The target was the translation repressor RelE from Pseudomonadota.

Target sequence: MTLQVVWTQTARLDLLEIIRYIAERSPGAARTIKNAIQAAPQSAAIAPYLYRHGRIPGTREIVVHPNYVVIYAVETDRIEVLNVLHARQCYPFV

Starting binder: RPFYTLEELFEIPKENLEAFKKEREFAEKNKDKFSPEYIEGLKKAIATIAQFMKMIEEEMAAQ

The two are predicted to dock like this:
Amino acid sequence: MTLQVVWTQTARLDLLEIIRYIAERSPGAARTIKNAIQAAPQSAAIAPYLYRHGRIPGTREIVVHPNYVVIYAVETDRIEVLNVLHARQCYPFV
Amino acid sequence: RPFYTLEELFEIPKENLEAFKKEREFAEKNKDKFSPEYIEGLKKAIATIAQFMKMIEEEMAAQ
């Protein structure tokens, strides 16, 4: 059974900011990275507990790009995407 | 300051890929217990993780 994916407002804002930043420099890279970040929690929804535990208790991590990691939590009826983190703050170039 | 080391950025998706591959193999050996949709979903997730690893390799090689 596939759980529903819910994006917190924080996570939506994280994604929007990342994509805006990349698109100013490379619209093609922005689309590719947006697709990867959006696909990651969907890949988790089929088997929510298979992704490795995150460093924050109660979360799991999906590395989608050298610069971006998706953080999610498994709730009773859904996966919640909590953040999209800049994995390396000094490495934004795509 | 970085949240993740370069080593972690390579190791985390490798561990995730292995976990999904093991689950896919188990489900395929036990098709009477798992829906075709579940198995297909695992295959899609494996492809997704593999794509992430490819992007990471390409970005690091371009350094």

All structures and binding outcomes below were computed predictions, not measurements.

## Mutant 1: L9A

The L9A mutant was predicted to bind more strongly than the starting design and became the running best. In helix 1, leucine had touched target V63, P66, A87 and R88; alanine kept only P66. Binder F3 and Y4 lost their backbone hydrogen bonds to target A87, while F3 gained packing there. The smaller side chain may have let the binder's N-terminal loop settle differently.

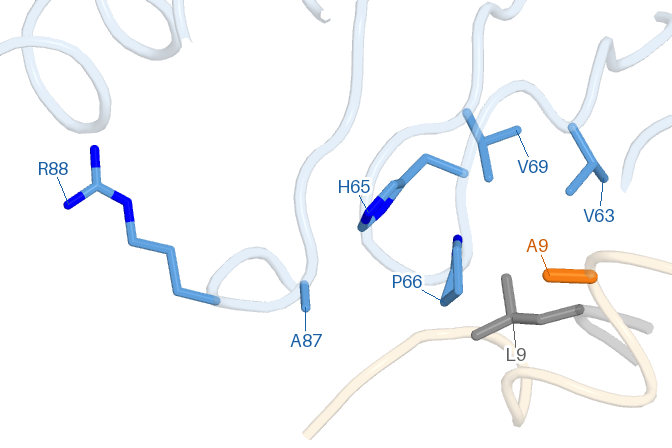
L9A near target V63, P66, A87 and R88, with the old side chain gray, the new one orange and target residues blue. These views use one predicted model apiece and draw its polar contacts as dashes; some don't hold up in repeat predictions, and the text doesn't count them.

## Mutant 2: A9P

With A9P, the modelled complex seemed far more loosely bound. Proline still touched target P66, but the pose shifted and binder Y4 lost its hydrogen bond to target E61. Lacking an amide hydrogen, proline may have distorted helix 1.

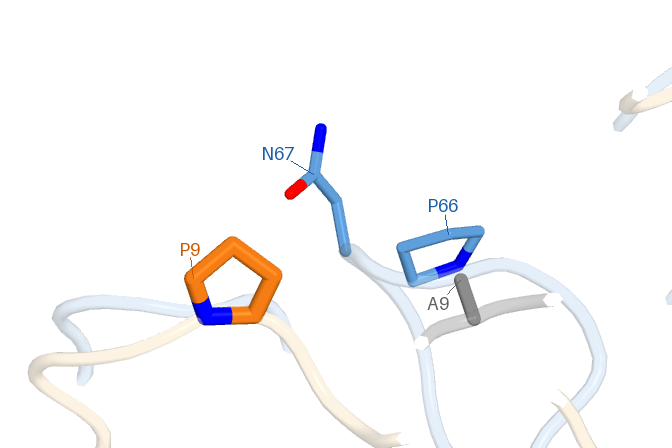
A9P beside target P66 and N67, with the old binder laid onto the new pose.

## Mutant 3: F52I

Predicted affinity rose sharply with F52I, which was carried forward. In helix 2, phenylalanine had reached target A36, A40, I62 and V64; isoleucine met only V64. Binder F20 replaced T48 against target S43. These contacts did not readily explain so large a gain.

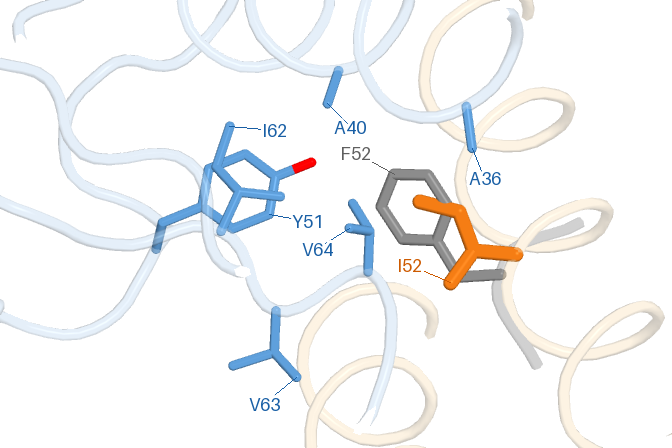
F52I near target A36, A40, I62 and V64.

## Mutant 4: N16Q

For N16Q, binding was expected to be weaker than the running best's. The longer amide in helix 1 stayed against target Y51 and added a hydrogen bond to its backbone, perhaps too little to repay ordering a more flexible side chain.

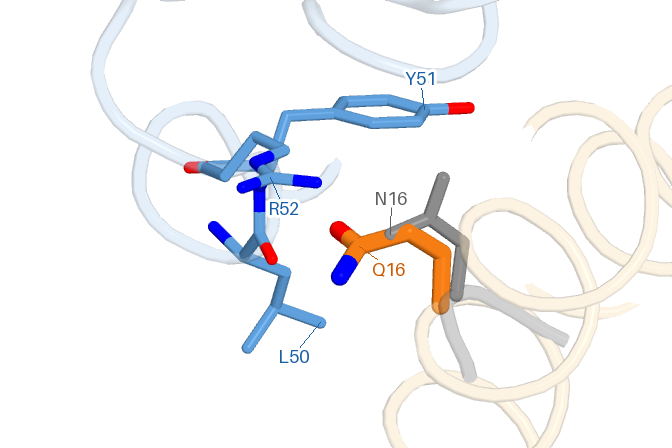
N16Q beside target L50, Y51 and R52.

## Mutant 5: A9F

As a variant of the running best, A9F was a much weaker binder in the prediction. Alanine had rested against target H65 and P66; the ring reached V63, P66 and A87 in a shifted pose. Binder F3 lost its backbone hydrogen bond with target P66, suggesting that bulk here displaced the loop.

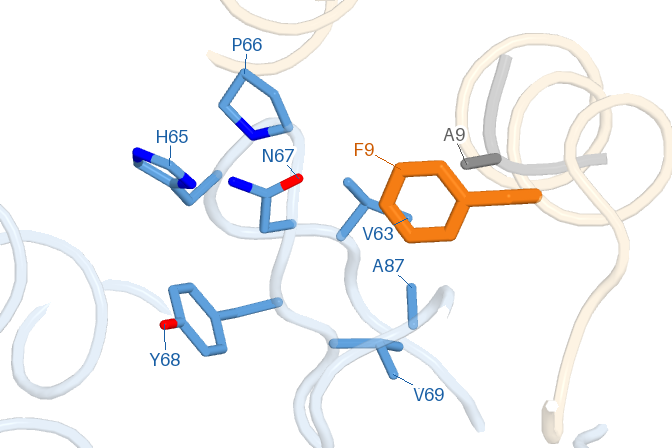
A9F near target V63, P66 and A87, with the old binder laid onto the new pose.

## Mutant 6: P2T/A45L/E59N

Following P2T/A45L/E59N, the target was predicted to be bound far worse. Binder P2 in the loop had touched target P66; in helix 2, A45 had met target S43 and E59 had hydrogen-bonded to target H65. The mutant could not be placed reliably, leaving its contacts and each mutation's share unknown.

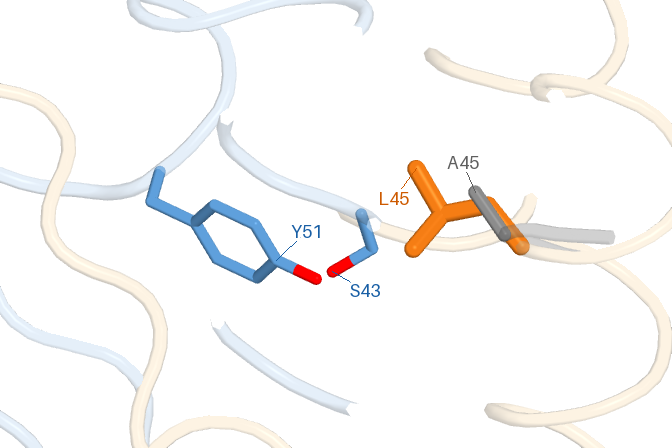
A45L near target S43 and Y51, with the mutant laid onto the earlier design's pose.

## Mutant 7: F3L

The F3L mutant was computed to be a weaker binder than the running best. Leucine kept this loop position's backbone hydrogen bond to target R55 and its packing against V69, L85, H86 and A87, but lost N67 and the backbone bond with P66. Phenylalanine probably filled this site better.

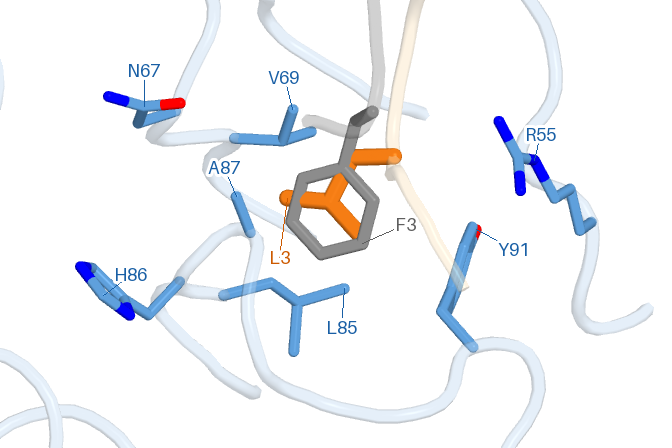
F3L among target R55, N67, V69, L85 and A87.

## Mutant 8: L6G/A45I/M55W

With L6G/A45I/M55W, the predicted complex seemed much more loosely bound. Glycine in helix 1 gave up leucine's contact with target P66. In helix 2, I45 added target I46 to S43, while W55 kept target T32 and I33 and traded V64 for A29 and H65. The pose shifted; either a floppier helix or added bulk could have been responsible.

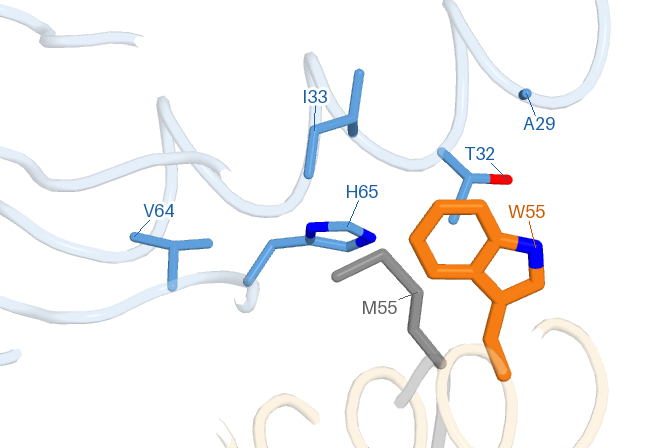
M55W near target A29, T32, I33 and H65.

## Mutant 9: F3Y/A9M/L42V

Computed affinity decreased with F3Y/A9M/L42V. In a shifted pose, Y3 made its backbone bond with target A87 instead of P66, and M9 spread onto target N67 and V69, previously contacted by binder F3. In helix 2, V42 lost leucine's contact with target I46. Methionine may have crowded the loop, though its effect was not isolated.

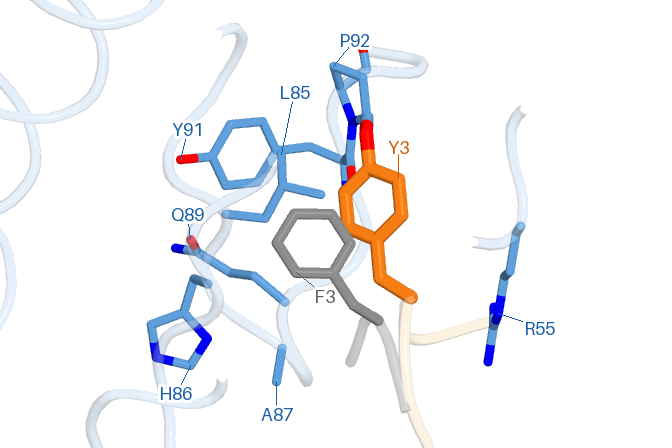
F3Y near target R55, L85, A87 and Y91, with the old binder laid onto the new pose.

## Mutant 10: P2S/L6E/N16S

For P2S/L6E/N16S, expected binding was far weaker than the running best's. Binder positions 2 and 6 both left target P66: serine only grazed target A87, and glutamate found no stable partner. S16 still touched target Y51. Losing nonpolar cover on P66 was a plausible cause.

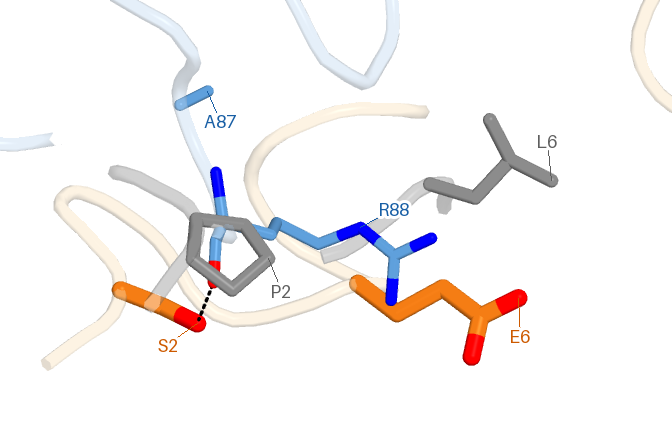
P2S/L6E near target A87 and R88, with the old binder laid onto the new pose.

## Mutant 11: I56L

As a variant of the running best, I56L was modelled as a weaker binder. Both isomers lay against target H65 from helix 2, so the contacts did not explain the loss.

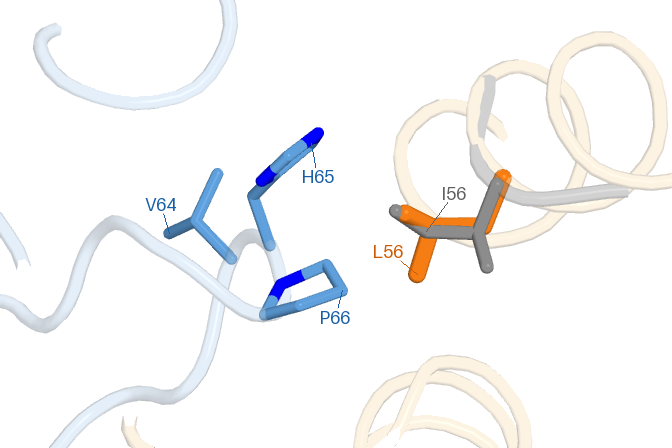
I56L beside target V64, H65 and P66.

## Mutant 12: A9I

Following A9I, the target was predicted to be held far less well. Isoleucine kept target P66 but exchanged H65 for V63. Binder P2 moved from target P66 to R88, and binder F3 switched its backbone bond from target P66 to Q89. Again, bulk seemed to reroute the loop.

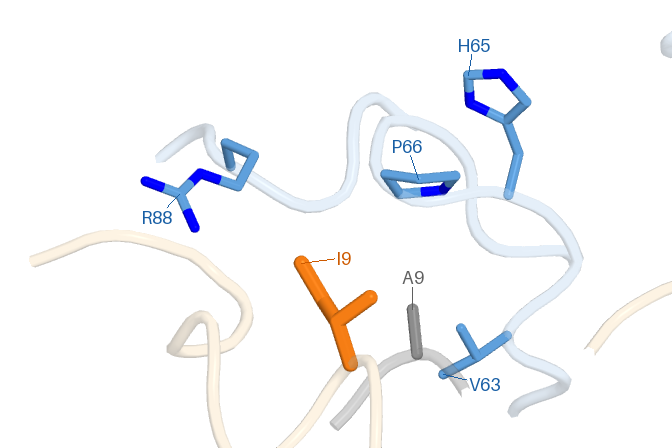
A9I near target V63, H65, P66 and R88.

## Mutant 13: F20W

The F20W mutant was predicted to be a far weaker binder than the running best. Both rings, in helix 1, touched target S43, A47, L50 and Y51. However, binder P2 lost target P66, and binder F3 lost target N67 and H86, so accommodating the larger indole may have disturbed the loop indirectly.

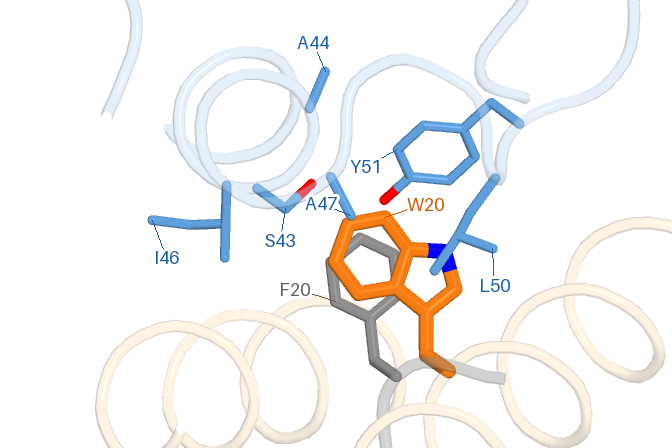
F20W among target S43, A47, L50 and Y51.

## Mutant 14: R1Q/P13N/I52Y

With R1Q/P13N/I52Y, the modelled complex seemed more tightly bound, and this mutant became the running best. In helix 1, N13 hydrogen-bonded to the backbone of target V63, which proline had only brushed. Y52 kept target V64 and added packing and hydrogen bonds at A36 and A40, bonding to their backbone. Terminal Q1, like arginine, hardly met the target. Satisfying backbone polar groups may have supplied the gain.

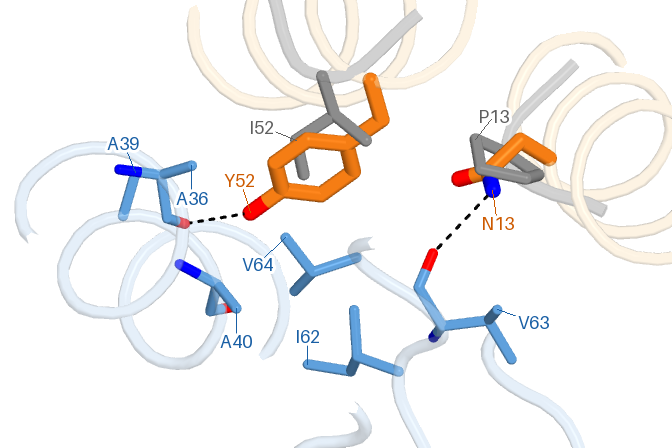
P13N/I52Y near target A36, A40, V63 and V64.

## Mutant 15: Y4E

Predicted affinity fell with Y4E. This loop tyrosine had hydrogen-bonded to target E61 and rested on V63. Glutamate instead formed salt bridges with target R52 and R55 and touched P66, while binder F3 lost its backbone bond to R55. The charge pairs apparently did not make up for the losses.

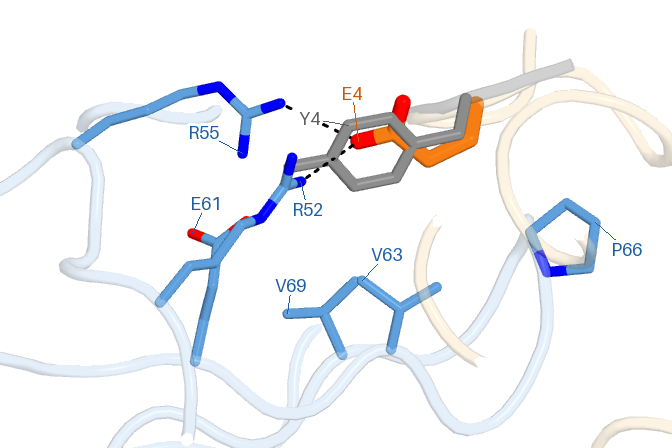
Y4E among target R52, R55, E61 and V63.

## Mutant 16: N16G/L42Q/I49V

For N16G/L42Q/I49V, binding was expected to be much weaker than the running best's. G16 lost target Y51 and Q42 scarcely reached target I46, although V49 in helix 2 kept Y51 and added L50. Binder F20 and Y38 also lost target Y51 and I46, respectively. Thinner packing over this hydrophobic patch probably contributed.

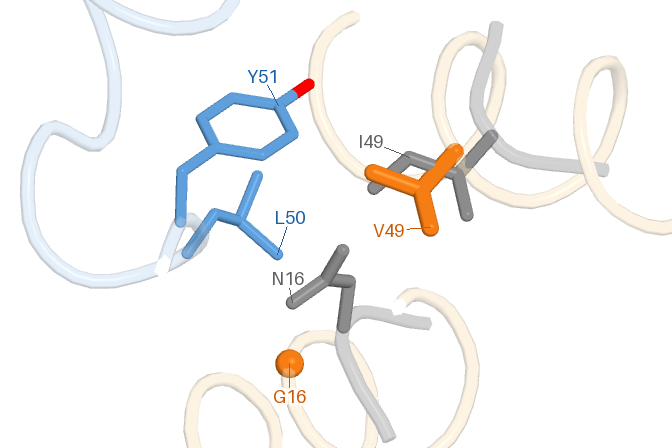
N16G/I49V beside target L50 and Y51.

## Mutant 17: Q1R

The Q1R reversion was predicted to be about as effective a binder as the running best, and Q1 was kept. Glutamine had skimmed target A87 and Q89; arginine skimmed only A87. This suggested that mutant 14 owed its gain to P13N, I52Y or both.

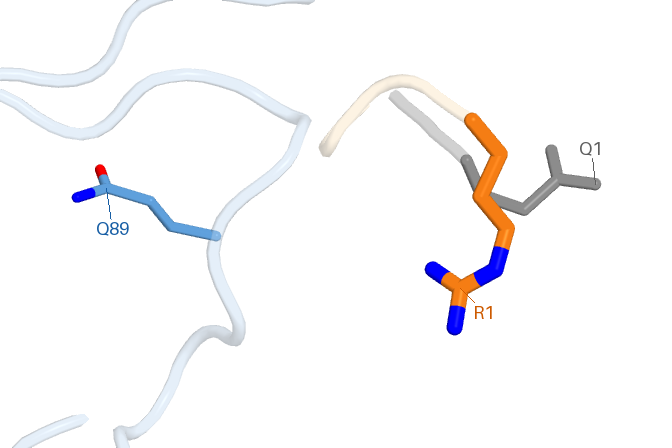
Q1R beside target Q89.

## What the predictions favored

The best design was mutant 14, carrying R1Q/L9A/P13N/F52Y relative to the start. It was predicted to bind far better than the starting design, with a confidently modelled interface.

Final binder: QPFYTLEEAFEINKENLEAFKKEREFAEKNKDKFSPEYIEGLKKAIATIAQYMKMIEEEMAAQ

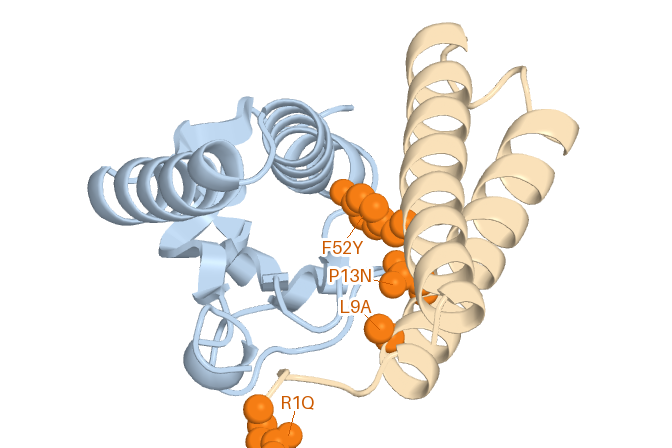
The whole final complex, with the target pale blue, the binder pale orange and side chains that differ from the start as orange spheres.

The predictions favored a binder that closed around target P66 with P2, L6 and the backbone of F3. Position 9 did best as alanine; leucine, isoleucine, phenylalanine and proline all fared worse. In the loop, aromatics were preferred: F3 against target V69 and L85 to A87, and Y4 bonding to target E61.

Over target I46 to Y51, the favored binder presented N16 and the largely hydrophobic F20, Y38, L42 and I49. Binder N13 and Y52, tested only together, supplied hydrogen bonds to the target backbone. Size alone did not explain position 52, since isoleucine beat phenylalanine yet tyrosine appeared in the best design.

The predictions argued against bulk or proline at binder position 9, tryptophan at 20, glutamate at 4, glutamine at 16, leucine at 3 or 56, and combinations that stripped packing from target P66, I46 or Y51. An added hydrogen bond or salt bridge did not by itself ensure better predicted binding.